Nanobody variants against a Clostridium PRD domain-containing protein

The surface covered by this nanobody is a largely helical face of a PRD domain-containing protein from Clostridium, where methionine, isoleucine and histidine side chains lie alongside acidic and small polar residues. All structures and outcomes here come from computational prediction, and none from an experiment.

Target sequence: MNLMTRLVILKDAGQIDQNIHGDIIKIIDMFDEKYNIKLTEENASMLITHLAISFKRIKIGETVNPIEEIMYEEIRADKNYKKAEAIFKDIEVTIGKSINDNEKGFIIMHLCSLLHNEDTDKNTDENIIKDV

Starting nanobody: EVQLLESGGGEVQPGGSLRLSCAASGFTFSDGIMHWYRQAPGKQREWVSTIMFQGLAFYASSVKGRFTISRDNAKNTLYLQMSSLRAEDTAVYYCAKAKGERRMSRASLYWGQGTLVTVKP

Numbering is sequential along each chain and follows no antibody scheme. Each step mutates the incumbent, the best nanobody so far, and only steps predicted to be advantageous are carried forward.

Step 1 makes Q54Y in CDR2, where Gln54 hydrogen-bonds to target Ser113 and the Asn43 backbone and rests against Asn117. The mutation is predicted to be severely damaging. The variant cannot be placed reliably on the target, perhaps because a rigid ring is too bulky for a polar site that accommodates an amide.

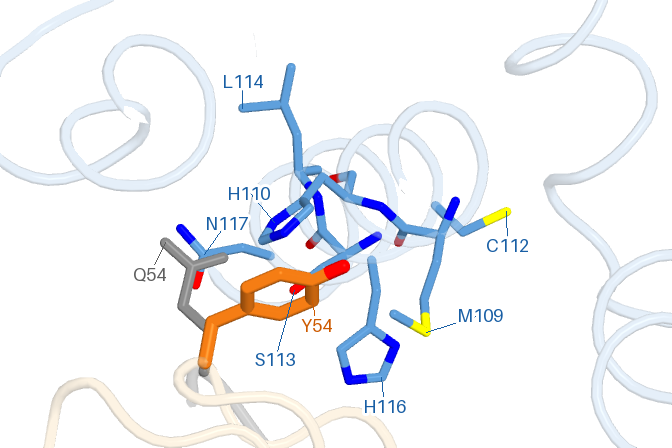
Q54Y laid onto the earlier pose, with the old side chain gray, the new one orange and target residues, including Ser113 and Asn117, blue. Only one of the repeated predictions is pictured each time, with dashes for its possible hydrogen bonds; the description keeps to bonds found in a majority of the models.

Step 2, Y59F, removes the hydroxyl from a CDR2 tyrosine that grazes target Glu74. This is predicted to be tolerated. Phenylalanine keeps the same marginal contact, suggesting that the hydroxyl adds little.

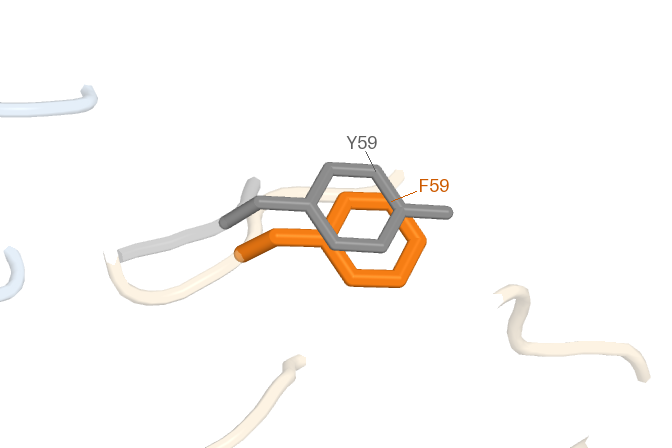
Y59F, with no target residue near enough to be drawn.

Step 3 combines F53Y and Q54N in CDR2 with A107D in CDR3. Phe53 lies against target Met46 and His110, Gln54 bonds to target Asn43 and Ser113, and Ala107 brushes target Asn65. Together they are predicted to be severely damaging. No dependable model of the complex emerges, and the loss cannot be assigned to any one mutation.

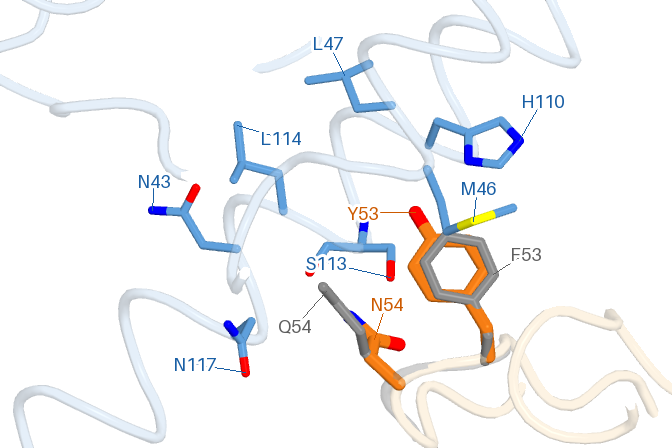
Q54N and F53Y laid onto the earlier pose, near target Asn43, Met46, His110 and Ser113.

In step 4, L56T replaces a CDR2 leucine seated against target Cys112, Ser113 and His116. The change is predicted to be damaging. Threonine hydrogen-bonds to Ser113 and still meets His116 but loses Cys112, while binder Phe58 gains contact with target Met109. The new bond probably fails to repay the lost nonpolar packing.

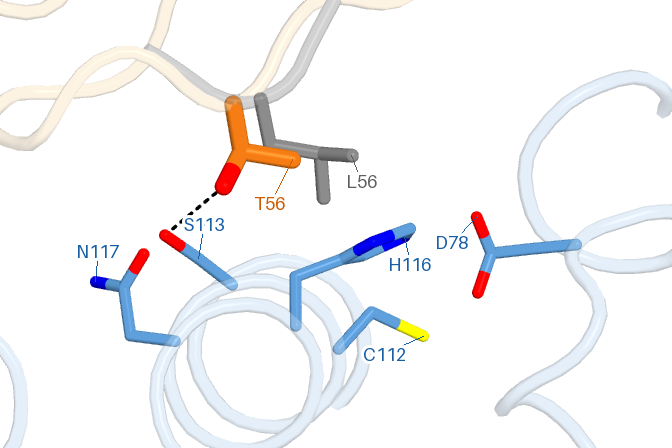
L56T beside target Cys112, Ser113 and His116.

Step 5 makes I33L in CDR1, where Ile33 only skims target Met109 and His110. It is predicted to be severely damaging, and the variant's placement is uncertain. Such light contacts do not explain so large an effect from an isomeric side chain.

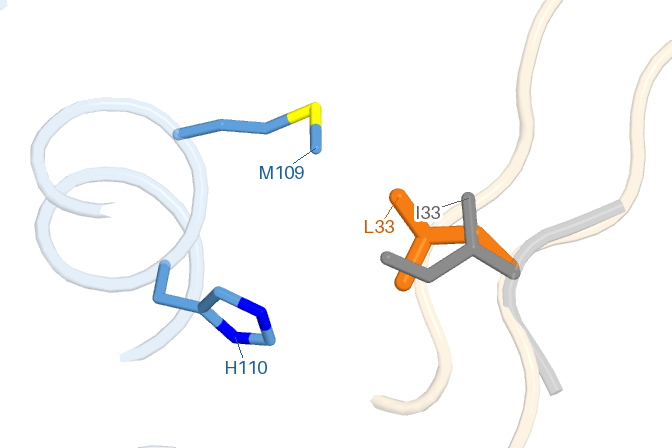
I33L laid onto the earlier pose, with target Met109 and His110.

Step 6, R102S, shortens a CDR3 residue that has no stable partner on the target. Predicted to be advantageous, it gives a new incumbent. Ser102 has no stable partner either, but neighboring Glu101 gains a salt bridge to target Arg57, while binder Met52 and Leu56 lose contact with target His110 and Ser113, respectively. Removing a positive charge may ease the loop's approach to Arg57.

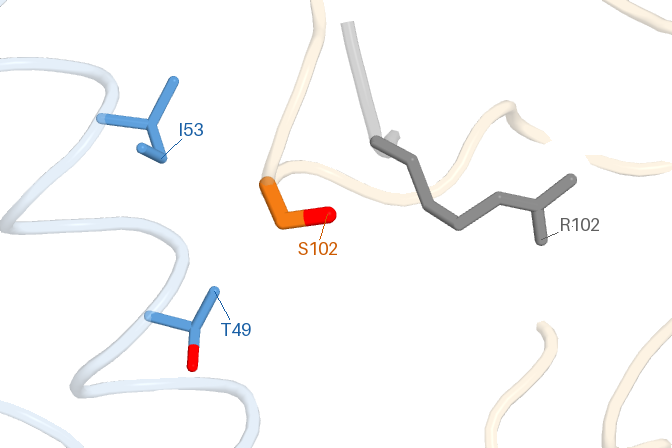
R102S with target Thr49 and Ile53.

Step 7 introduces D31L, L56V, F58I and R106P across the three CDRs. Asp31 contacts target Met46, Leu56 meets target Cys112 and His116, Phe58 covers target Glu74, Ile75 and Asp78, and Arg106 has no lasting contact. The set is predicted to be severely damaging and yields no trustworthy pose. Smaller, β-branched residues could weaken CDR2 packing and proline could distort CDR3, but the effects are not separated.

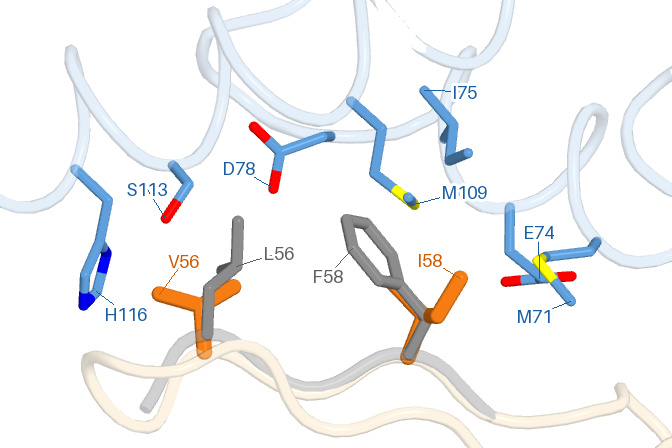
F58I and L56V laid onto the earlier pose, near target Glu74, Ile75, Asp78 and His116.

Step 8 applies I33Y to the CDR1 isoleucine at the fringe of target Met109 and His110. The substitution is predicted to be tolerated. Tyrosine packs against both, and the two contacts lost in step 6 return, but binder Phe53 leaves His110 and the Glu101 salt bridge breaks. Gains and losses seem to cancel.

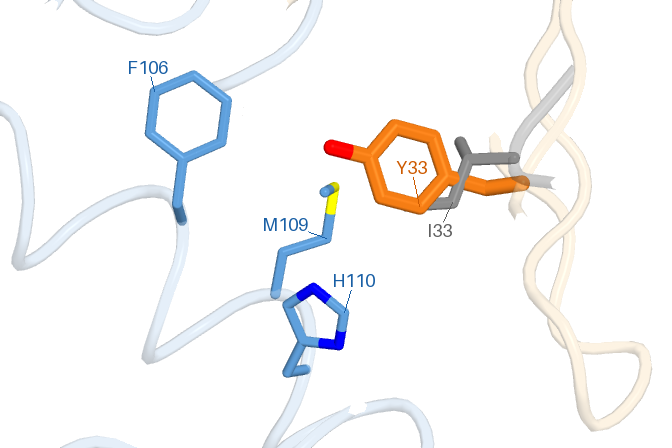
I33Y beside target Phe106, Met109 and His110.

Step 9, E101G, removes the CDR3 side chain that leans on target His50 and pairs with Arg57. This is predicted to be damaging. Glycine keeps neither contact. Since step 8 loses the salt bridge without a net penalty, the missing packing or a more flexible loop may also matter.

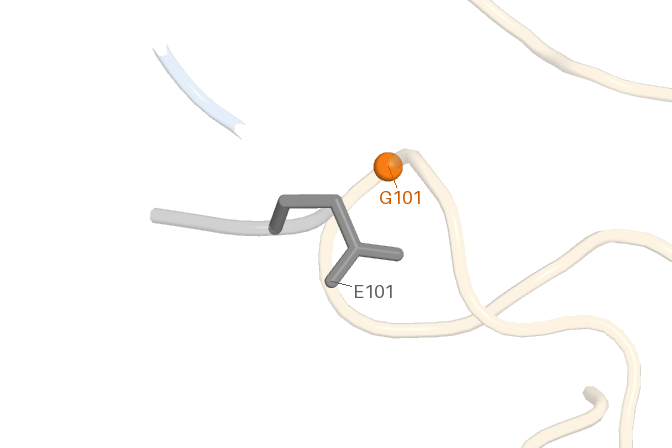
E101G, with the old binder laid onto the new pose and no target residue near enough to be drawn.

In step 10, S108D places an acid at a CDR3 position lacking any consistent target contact. The mutation is predicted to be advantageous and joins the incumbent. Asp108 just reaches target Asn65, and target Arg57 exchanges its salt bridge with binder Glu101 for a hydrogen bond with binder Ser102. The loop may settle differently, although these contacts do not clearly explain the gain.

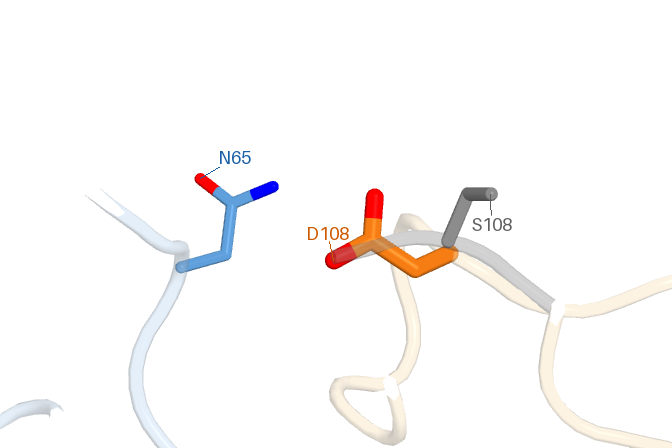
S108D with target Asn65.

Step 11, R103E, reverses the charge of a CDR3 arginine that pairs with target Glu62 but also sits close to target Arg57. The reversal is predicted to be tolerated. Glu103 merely brushes target Phe106, and the Ser102 hydrogen bond disappears. Relief of repulsion plausibly offsets the lost polar contacts.

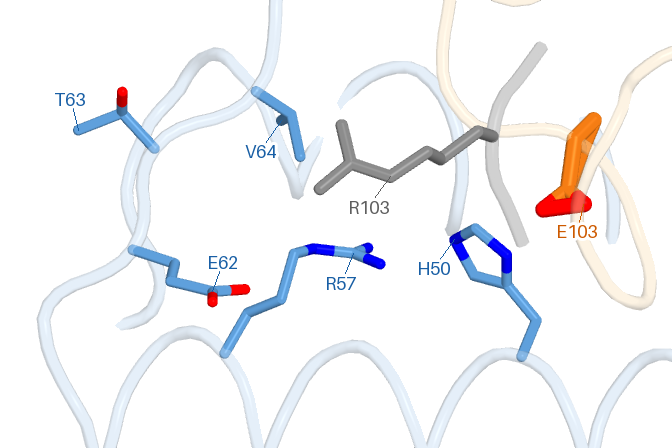
R103E near target His50, Arg57 and Glu62.

Step 12 combines G32A, Q54N, M104L and A107E. In the incumbent, Gly32 of CDR1 has no regular partner, Gln54 now only rests on target Asn117, Met104 of CDR3 lies against target Phe106 and Met109, and Ala107 grazes target Asn65. The combination is predicted to be advantageous, and all four are carried forward. Asn54 hydrogen-bonds to target Asn117 and to both the side chain and backbone of Ser113, which binder Leu56 also touches again. The other three positions keep their contacts unchanged. A better fit of the shorter amide is a likely reason, but Q54N is not isolated and also occurs in the severely damaging step 3.

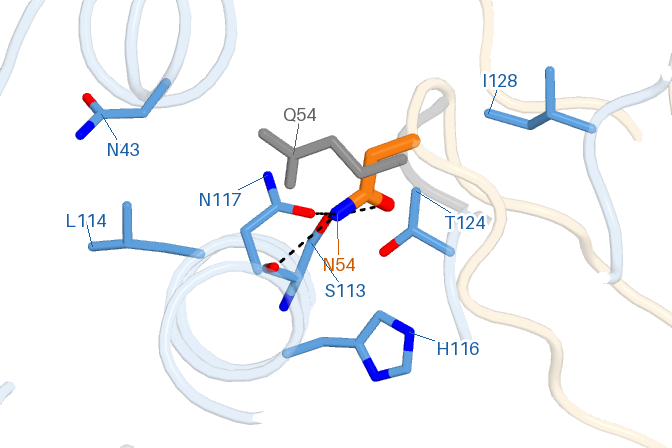
Q54N among target Asn43, Ser113 and Asn117.

Step 13 makes F53Y alone, adding a hydroxyl to the ring that contacts target Met46 and His110. It is predicted to be tolerated. Tyrosine keeps both contacts, reaches target Ser113 and hydrogen-bonds to His110. The cost of taking the hydroxyl out of water may balance the new bond.

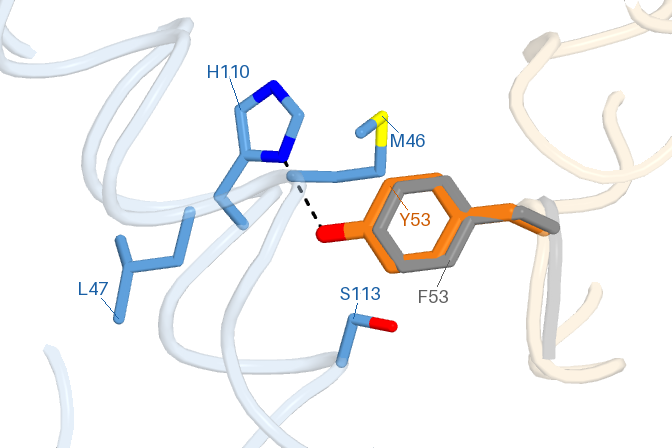
F53Y beside target Met46, His110 and Ser113.

Step 14 brings F53M, G55V and S105T. Phe53 sits on target Met46 and His110, the Gly55 backbone bonds to Asn127 in the target's C-terminal tail, and Ser105 touches target Asn65. These mutations are predicted to be damaging. Thr105 keeps its contact, but Met53 loses His110, and binder Val55, Ile51, Ser70 and Arg71 all part from Asn127. Loss of the ring or strain from valine in the CDR2 turn could be responsible.

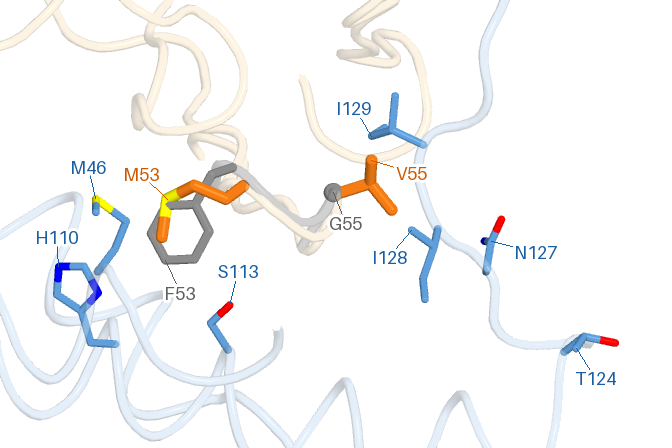
F53M and G55V with target Met46, His110 and Asn127.

Step 15 joins F53Y to R103G and the reversion L104M. Beforehand, Phe53 contacts target Met46 and His110, Arg103 lies by target Arg57 and Glu62, and Leu104 meets target Phe106 and Met109. The variant is predicted to be advantageous and becomes the incumbent. Tyr53 repeats its step 13 contacts, while Met104 adds target Ile67 and Met71 and a backbone-to-backbone hydrogen bond with Glu68. Among other shifts, binder Arg106 bonds to Glu68, binder Ser102 reaches Phe106, and framework Tyr37 trades its Glu68 bond for packing against Met71. Because F53Y alone changes little and methionine previously had fewer partners, Gly103 may let CDR3 seat Met104 more deeply, though no variant isolates this.

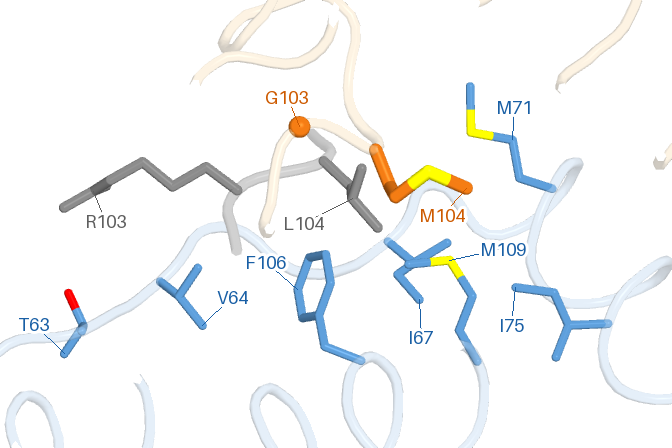
L104M and R103G near target Ile67, Met71, Phe106 and Met109.

Step 16, I33E, puts a charge where isoleucine lightly touches target Met109 and His110. The mutation is predicted to be damaging. Glutamate makes the same faint contacts and binder Met52 gains target Ser113, but the Met104 backbone bond is lost, as is the packing of binder Tyr37 and Arg71 against target Met71 and Ile128. An unpaired carboxylate near nonpolar surface may unsettle its surroundings.

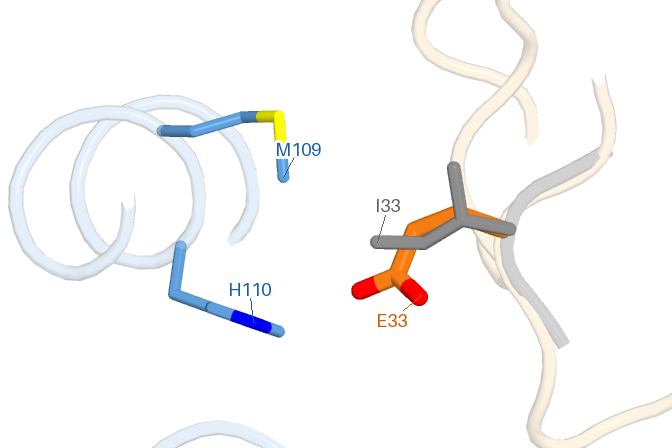
I33E beside target Met109 and His110.

Step 17 repeats Y59F, with Tyr59 now grazing target Asn127 as well as Glu74. The change is predicted to be tolerated. Phe59 retains only Glu74, and framework Ile69 loses its backbone bond to Asn127, so these tail contacts appear dispensable.

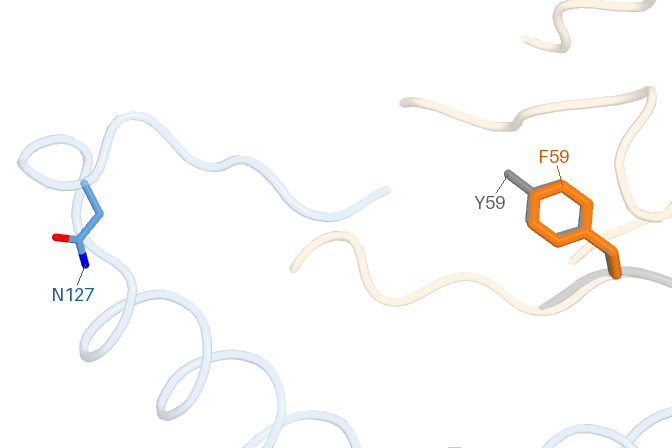
Y59F with target Asn127.

In step 18, I51T alters a CDR2 isoleucine that rests against target Asn127. This is predicted to be tolerated. Thr51 makes no lasting contact and framework Ile69 and Ser70 release the tail, while binder Met52 gains target Ser113. This edge of the interface probably contributes little.

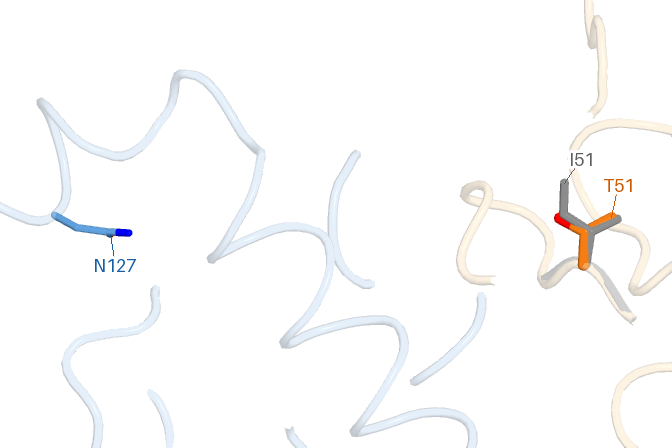
I51T with target Asn127.

The best design overall is that of step 15, which differs from the start by G32A, F53Y, Q54N, R102S, R103G, A107E and S108D. Together these are predicted to be strongly advantageous, and the interface is modelled with confidence.

Final nanobody: EVQLLESGGGEVQPGGSLRLSCAASGFTFSDAIMHWYRQAPGKQREWVSTIMYNGLAFYASSVKGRFTISRDNAKNTLYLQMSSLRAEDTAVYYCAKAKGESGMSREDLYWGQGTLVTVKP

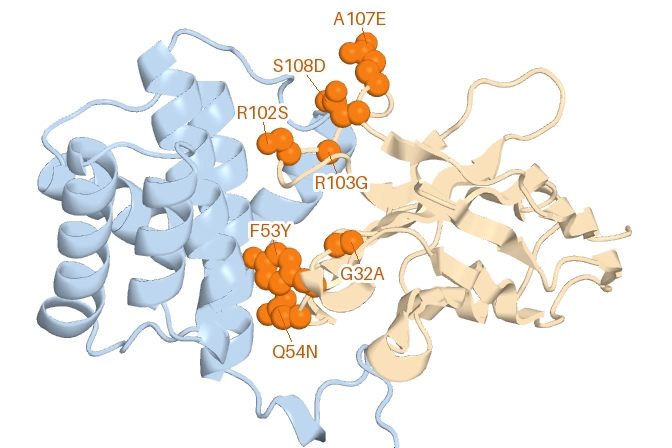
The final complex, with the target pale blue, the binder pale orange and side chains that differ from the start as orange spheres.

The predictions favor a binder whose CDR2 lies along the target helices. It offers phenylalanine or tyrosine at 53 to target Met46 and His110, a compact amide at 54 to Ser113 and Asn117, leucine at 56 to Cys112 and His116, and phenylalanine at 58 to Glu74, Ile75 and Asp78, with glycine kept at 55. The evidence for Asn54, Gly55 and Phe58 comes from combined mutations. Binder Trp47, Met52 and Lys64 add packing and a salt bridge but are never varied.

In CDR3, the favored pattern is Glu101 facing target His50 and Arg57, small residues at 102 and 103, Met104 in the hydrophobic patch of target Ile67, Met71, Phe106 and Met109, and aspartate at 108 near target Asn65. Binder positions 51 and 59 accept the substitutions tried, and 33 accepts isoleucine or tyrosine. The predictions argue against tyrosine at 54, threonine at 56, leucine or glutamate at 33, and glycine at 101.